Designing a minibinder against Protein DOG1-like 2

The target is Protein DOG1-like 2 from Dioscorea cayennensis subsp. rotundata.

Target sequence: MPALQLGSVWLQQQRLLKDDLNTARTTSNSNIMRDAVSRAMVRYEAYFRARAETVRADPVRFYCEPWVTPLERGTHWIAGWRPSAVIHLLYSESGIRFQAQLEDLLLGIHSGDLGDLSPRQLGRVDEVQRRTIAEEGEIEDELRELQVGLGDLFPVTDADLVEKIRKMEEIIRRADGLRMRTLKDVVDILEPAQAVDILVAAADLEIGMREIGMCWERSR

Starting binder sequence: MSEEERRRRNAVIRELRQFRDDMAGRDPDHPMVPVLDEAIDVLSDESLSPEEQDRRLGEILDRMEEVLEEHPEDYGLISYAKAVLELMR

Computed backbone of the complex, before any changes:
């Protein structure tokens, strides 16, 4: 199945974009880091495009996410990570760095990293979170209506089932659209070094969750 | 108070004013605006004893947390401003 290859290919792409971002980070050059961020976002766009093709082929199987571990699936939202989790990751990674460097910031020593977000940037991130959470609720309402309505299929007609599966595809596509939009909006708020930091943290989280999930499966 | 402590206090006031101005620019009636104004006033009031200042700052931090609970949509701004103020305790 293309879906099974998609999962393994994406994990490899996460390693590659992380290495590219880390290399750019060592230069301390904003233009080099901006270019690496741009390349990482192209990889994300390609990934979501490949997901769209895969979900169209088999929405039901795609929703089950057979390419991730049970631990990952159990912590996921609709066919993948929750879009607002990007914002939570940002707050967590930024907050740790902010606390560690707050004394320096008060002395006018600015790291320029993810712990050095301005009030304006924080306000814009808060706005993205508000919009993301609101749209998550709308998508969840659509999924709930679909799930409740499955009970009304019996006796089932082929046309009724086809329509419900088409709706499931639309819901998953909308969830992916929100994932990509949320990530892009966050990256657009950040300075290059800050964007590198969040994208590396996101890659570390996905790679780490896969590794933990694999370990969990082996120890059962 | 030492010169270093005065510089630190003044830096905290400067940072709190940036948070206050950003919040007020988006919503002049936001409940966090008067809380930040009071924090700046308390830090600026050289007539307060250290004990009275600390008591007042604790009350202000409690009010910041109450605003955050009522306005979770402003988590980033409020939580970071709160962390800046906590340096003075």

All structures and outcomes described here are computed predictions, untested by experiment.

Candidate 1. The starting binder is the first incumbent, the design to beat. Its A11, in helix 1, rests against target L106, and its V84, in helix 4, grazes target F98 and L102. In which direction do A11→T and V84→L shift affinity? Prediction: Downward; affinity is expected to drop. T11 adds a hydrogen bond to the backbone of target L106, and binder R8 also reaches that leucine, while L84 grazes only L102. The added contacts do not explain the decline, and neither change is kept.

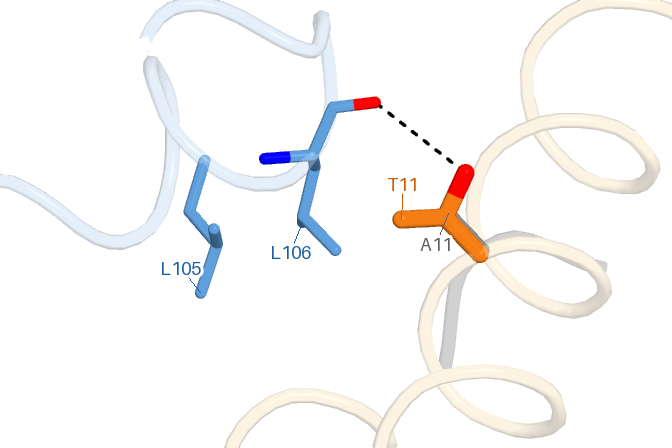
A11→T beside target L105 and L106, with the old side chain in gray, the new one in orange and target residues in blue. The close-ups each come from a single predicted structure, whose polar contacts are dashed; the description keeps to bonds found in a majority of the models.

Candidate 2. V84→A shortens the binder valine lying at the edge of target F98 and L102. Does this variant bind more tightly than the incumbent? Prediction: No; modelled binding is far weaker. The binder cannot be placed on the target with confidence. Since a candidate with the larger leucine also lost, valine may be a good fit here, though its light contacts hardly explain so large a loss. V84 stays.

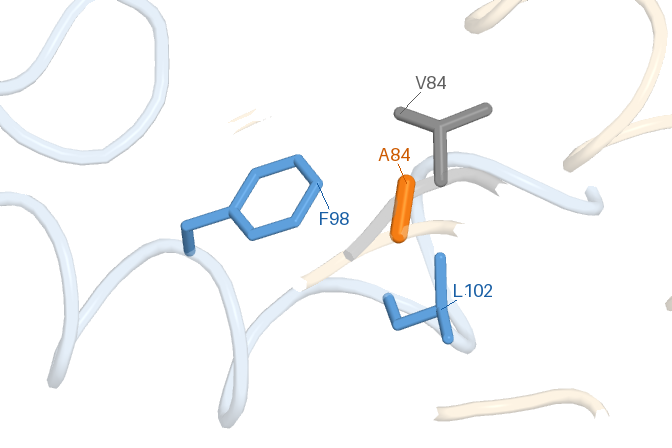
V84→A with target F98 and L102.

Candidate 3. Binder Q18, in helix 1, brushes target P119. Binder Y80, in helix 4, lies against target S94, F98 and L122 and hydrogen bonds to S94 and the G95 backbone. Are Q18→E and Y80→F likely to strengthen binding? Prediction: Yes, a large gain is expected. F80 gives up the hydrogen bonds but nestles against all four target residues, and binder V84 now presses on F98. E18 still only brushes P119. The largely nonpolar site may prefer a ring with no hydroxyl to strip of water, although the two changes are not separated. This candidate becomes the incumbent.

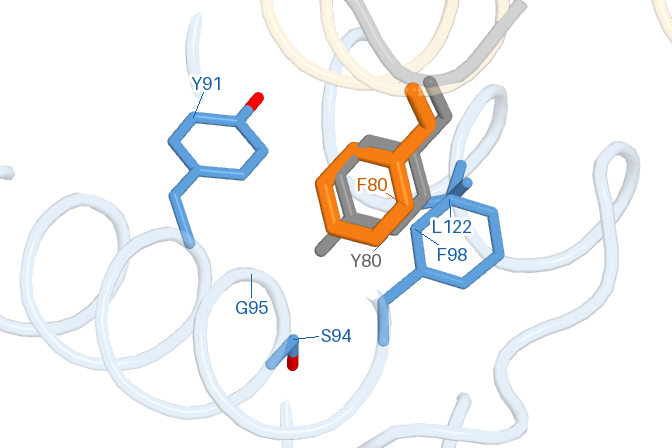
Y80→F among target Y91, S94, G95, F98 and L122.

Candidate 4. Binder E18 skims target P119, and binder A83, in helix 4, sits against target F98. Do E18→W and A83→E cost anything in binding? Prediction: Yes, much of the computed binding is lost. The binder docks differently: E83 meets target A46, R49 and A50, forming a salt bridge with R49 but approaching the negative E53, while W18 finds no lasting partner. A charge beside F98 may make the original arrangement unfavorable, though the tryptophan could contribute. Both changes are dropped.

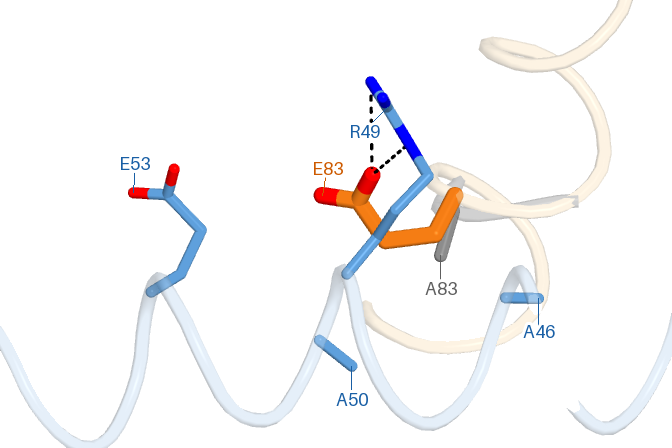
A83→E with target A46, R49, A50 and E53, the old binder superimposed on the candidate's pose.

Candidate 5. Binder R8, in helix 1, forms a salt bridge with target E103, and binder E73, in a loop, leans on target R130. Are R8→H and E73→I bad news for binding? Prediction: Yes, very bad news for predicted affinity. H8 makes only glancing contact with target E103 and L106, while I73 still touches R130. Losing the salt bridge is a plausible cause, as is removing a negative charge beside the target arginine. The incumbent stands.

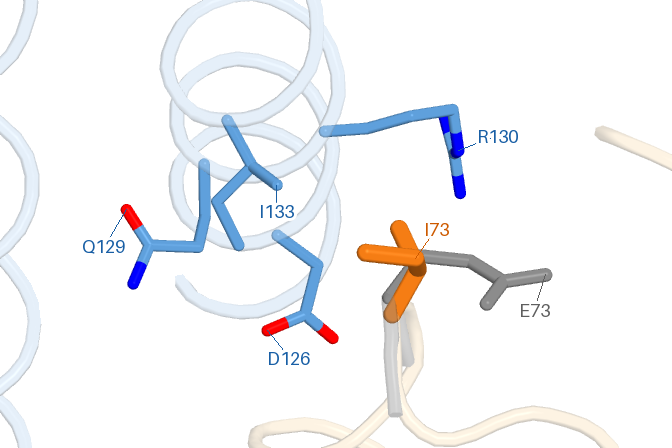
E73→I with target D126, Q129, R130 and I133.

Candidate 6. Binder G76 and L77, in helix 4, both hydrogen bond through their backbones to target D126, and L77 also covers target P119, G123 and L122. Up, down or flat: how do G76→L and L77→Y affect binding? Prediction: Down, as modelled. Both hydrogen bonds survive and L76 reaches target Y91, L122 and V125, but Y77 packs against P119 alone. Binder R8 and E15 gain contacts with target L106 and L105, respectively, while binder V84 loses F98. The extra bulk may nudge helix 4 out of its best fit. Neither change is kept.

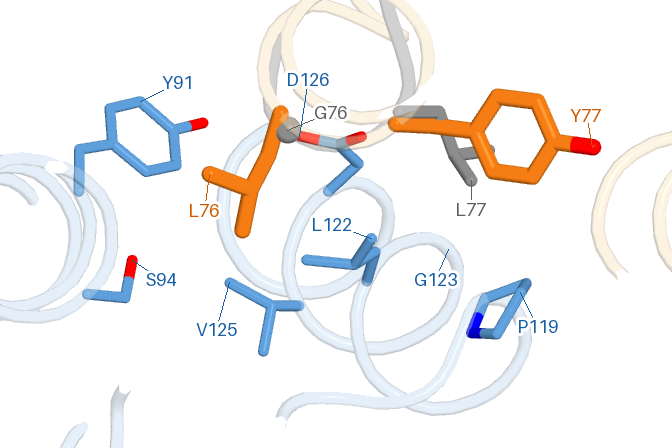
G76→L and L77→Y with target Y91, S94, P119, L122, G123, V125 and D126.

Candidate 7. Binder F19, in helix 1, lies over target P119 and L122, and binder E73 touches target R130. Which way do F19→D and E73→D move affinity? Prediction: Downward; a steep drop is expected. No reliable bound arrangement emerges. Replacing an aromatic ring with a small charged group on a nonpolar patch seems the likelier cause, but shortening the loop's acidic side chain may matter too. The incumbent remains.

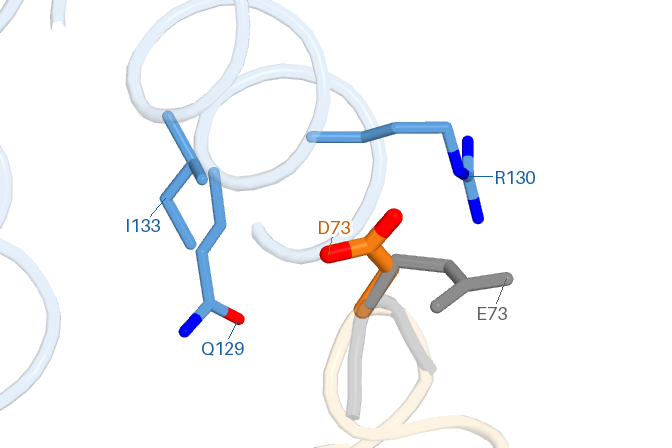
E73→D with target Q129, R130 and I133.

Candidate 8. Binder R26, in helix 1, rests on target G123. Does the R26→K variant bind more tightly than the incumbent? Prediction: No; computed binding is weaker. Lysine keeps the positive charge but scarcely reaches G123. This suggests that arginine's length and flat end group matter at a glycine, where the target's helix backbone is left exposed. R26 is retained.

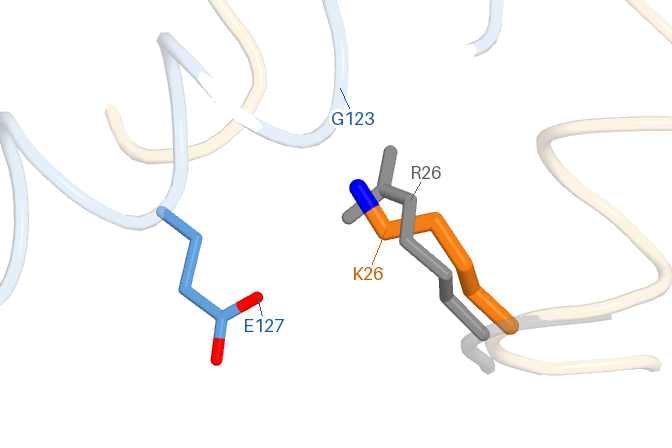
R26→K with target G123 and E127.

Candidate 9. Binder R8 pairs with target E103, and binder E73 lies against target R130. Are R8→E and E73→V likely to strengthen binding? Prediction: No, they are expected to weaken it greatly. E8 has no consistent target contact, and V73 stays against R130. As in candidate 5, the salt bridge and the loop's negative charge vanish together, so charge matching probably matters at one site or both. The pair is discarded.

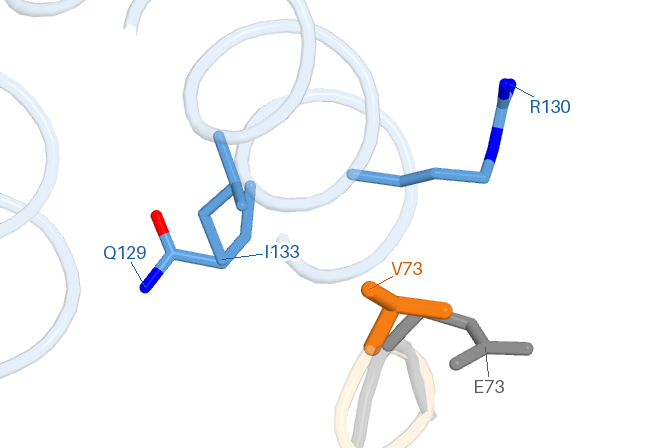
E73→V with target Q129, R130 and I133.

Candidate 10. In binder helix 1, R14 just reaches target L106, and F19 covers target P119 and L122. Is there a cost to R14→K and F19→W? Prediction: Yes, a heavy loss of modelled binding. The binder's position on the target becomes uncertain. The lysine is a mild change at a marginal contact, so suspicion falls on the bulkier tryptophan, though this pair cannot establish that. Neither is carried forward.

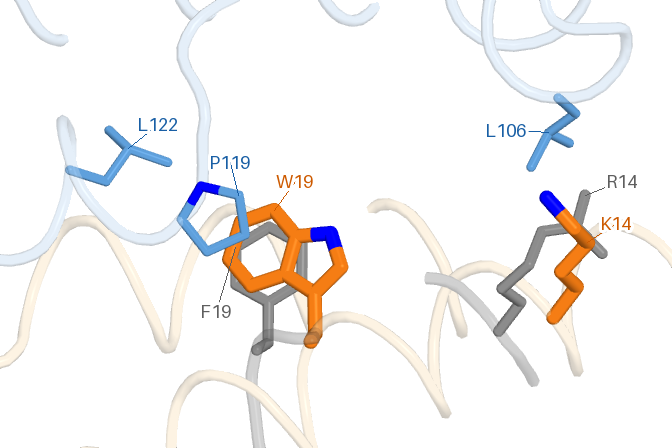
R14→K and F19→W with target L106, P119 and L122.

Candidate 11. Binder D22, in helix 1, touches target P119. Is D22→Q bad news for binding? Prediction: No, it is good news; predicted affinity rises. Q22 keeps the contact with P119 and extends to target R120. The longer, neutral side chain probably covers more of this surface, which appears to be worth more than a negative charge near the arginine. The candidate becomes the incumbent.

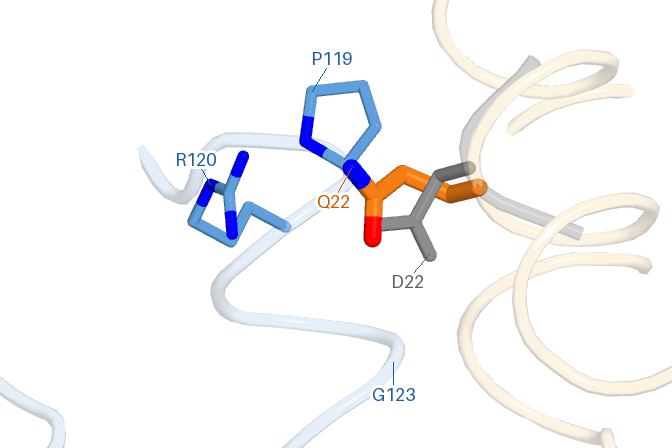
D22→Q with target P119, R120 and G123.

Candidate 12. Binder F19 sits on target P119 and L122, while binder Q22 spans target P119 and R120. Up, down or flat: where do F19→W and Q22→N take binding? Prediction: Far down, as computed. W19 has the same partners as phenylalanine, but N22 no longer reaches R120. Asparagine is as short as the original aspartate, which supports a need for reach at position 22, although the larger ring may share the blame. The incumbent holds.

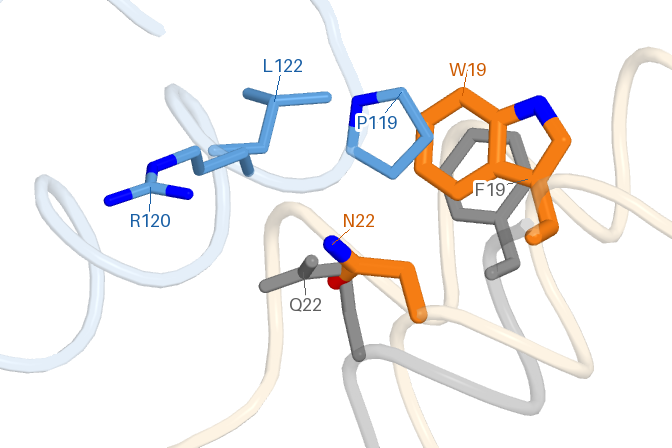
F19→W and Q22→N with target P119, R120 and L122.

Candidate 13. Binder D74, in the loop, lies close to the similarly charged target D126, and binder L87, in helix 4, contacts target L102 and L106. In which direction do D74→N and L87→F shift affinity? Prediction: Upward; affinity is expected to rise. The neutral N74 lightly touches D126, and F87 keeps both leucines while adding target E103. Relief of charge repulsion and broader packing are both plausible reasons, and their shares are unknown. Both changes pass into the new incumbent.

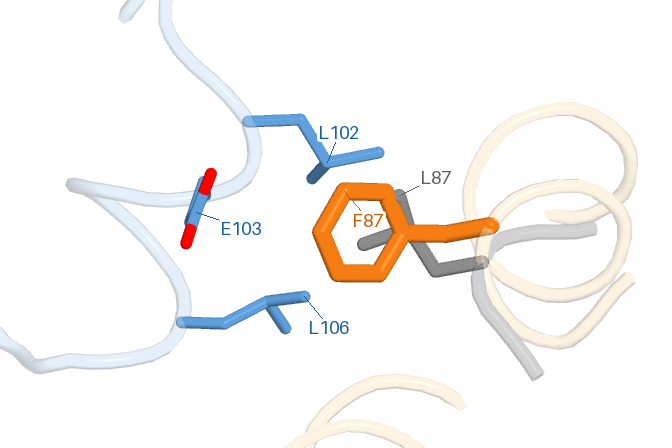
L87→F with target L102, E103 and L106.

Candidate 14. In this incumbent, binder R26 rests on target G123 and hydrogen bonds to its backbone, while binder F80 fits against target S94, G95, F98 and L122. Does the variant with R26→M and F80→L bind more tightly? Prediction: No; predicted binding is much weaker. M26 touches G123 without the hydrogen bond, L80 keeps only F98 and L122, and binder E18 loses the packing it now has against target P119. Leucine probably underfills the ring's site, and the missing bond may add to the loss. Both changes are rejected.

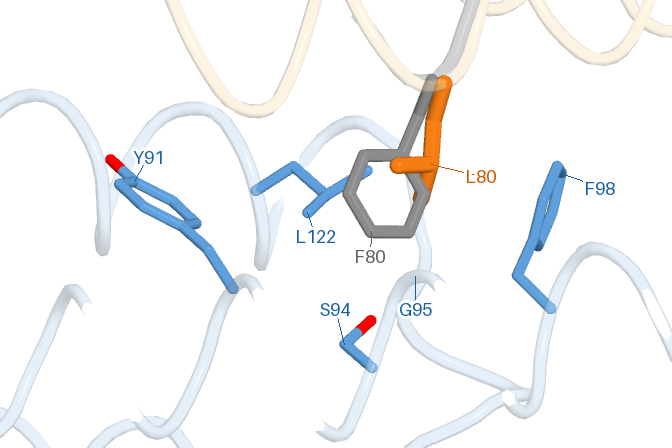
F80→L among target Y91, S94, G95, F98 and L122.

Candidate 15. Binder E73 leans on target R130, and binder A83 on target F98. Are E73→K and A83→P likely to strengthen binding? Prediction: No, a large weakening is expected. No dependable placement of the binder is found. Proline lacks the backbone hydrogen that a helix needs and may distort helix 4, while lysine brings a positive charge toward the target arginine. Either could be responsible, and neither is kept.

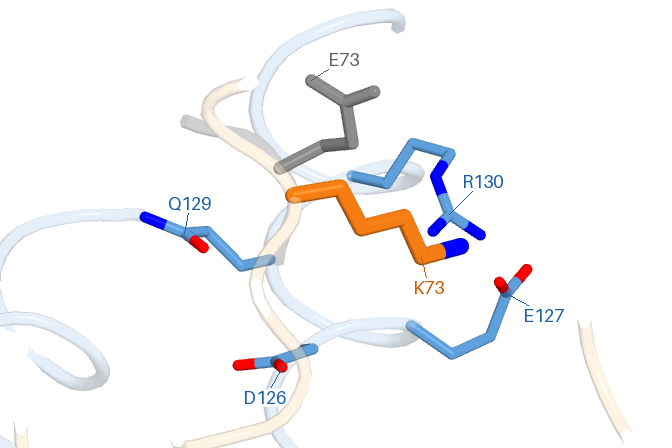
E73→K with target D126, E127, Q129 and R130, the candidate superimposed on the earlier design's pose.

Candidate 16. Binder E18 contacts target P119. Binder L77 lies across target P119, L122 and G123, with its backbone bonded to D126. Do E18→K and L77→F cost any binding? Prediction: Yes, the computed loss is large. The complex has no trustworthy arrangement. Together with candidate 6, this suggests that an aromatic ring fits poorly at position 77, but neither ring is tested alone, and the charge reversal could also hurt. The incumbent is unchanged.

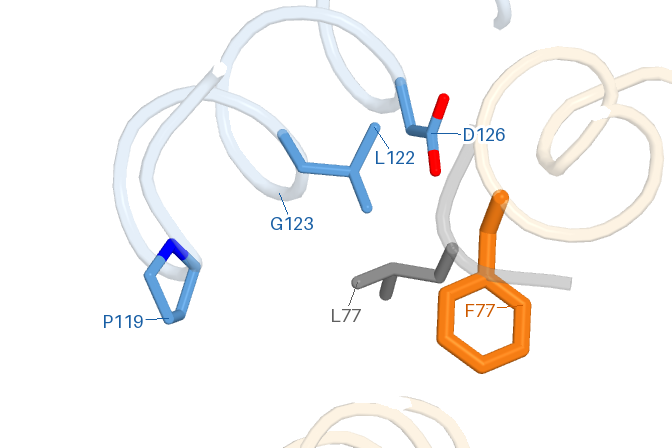
L77→F with target P119, L122, G123 and D126.

Candidate 17. Binder F19 packs against target P119 and L122. Up, down or flat: how does F19→W alone affect binding? Prediction: Sharply down, as modelled. W19 touches the same two residues, so the contacts do not explain the loss; the larger ring may fit less well or disturb the binder's own packing. This change could by itself account for much of the decline in candidates 10 and 12. F19 stays.

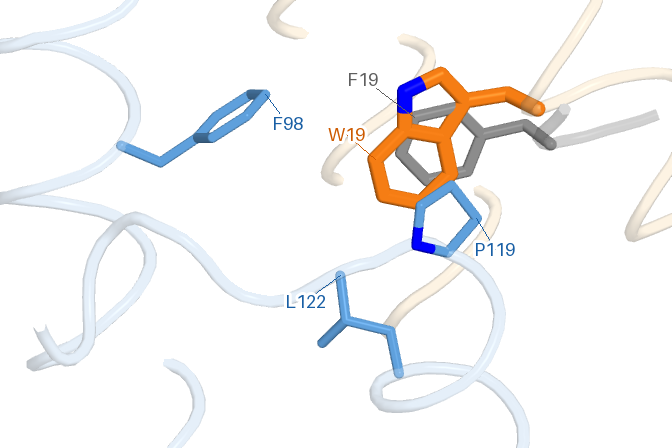
F19→W with target F98, P119 and L122.

The best design overall is candidate 13, which carries Q18→E, D22→Q, D74→N, Y80→F and L87→F. Its interface is modelled with confidence, and it is predicted to bind far better than the starting binder.

Final binder sequence: MSEEERRRRNAVIRELREFRDQMAGRDPDHPMVPVLDEAIDVLSDESLSPEEQDRRLGEILDRMEEVLEEHPENYGLISFAKAVLEFMR

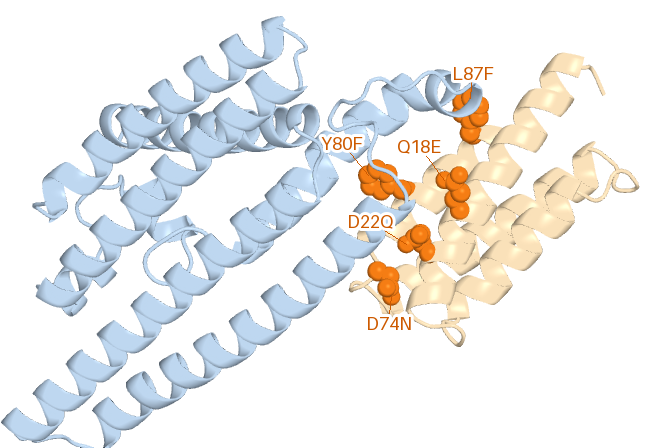
The whole final complex, with the target in pale blue, the binder in pale orange and the side chains that differ from the start as orange spheres.

The predictions favor a binder that lays closely fitted nonpolar side chains from helices 1 and 4 against the target's helices. Phenylalanine suits binder position 19, over target P119 and L122. It also appears in winning pairs at position 80, against target S94, G95, F98 and L122, and at position 87, against target L102, E103 and L106. Smaller residues complete the surface: binder A83 and V84 meet target F98, binder L77 covers target P119, L122 and G123, and binder A11, V12 and E15 gather around target L106.

Around this core, the predictions favor polar side chains with reach, namely binder Q22 toward target R120 and binder R26 toward the backbone of target G123. The backbones of binder G76 and L77 bond to target D126, with a neutral N74 nearby. Keeping binder R8 positive and E73 negative also looks preferable, though that evidence comes only from paired changes.

The clearest changes to avoid, each predicted to hurt alone, are tryptophan at binder position 19, alanine at 84 and lysine at 26. Paired changes also argue, less firmly, against a charge at 19, a shorter side chain at 22, extra bulk at 76 and 77, leucine at 80, and glutamate or proline at 83.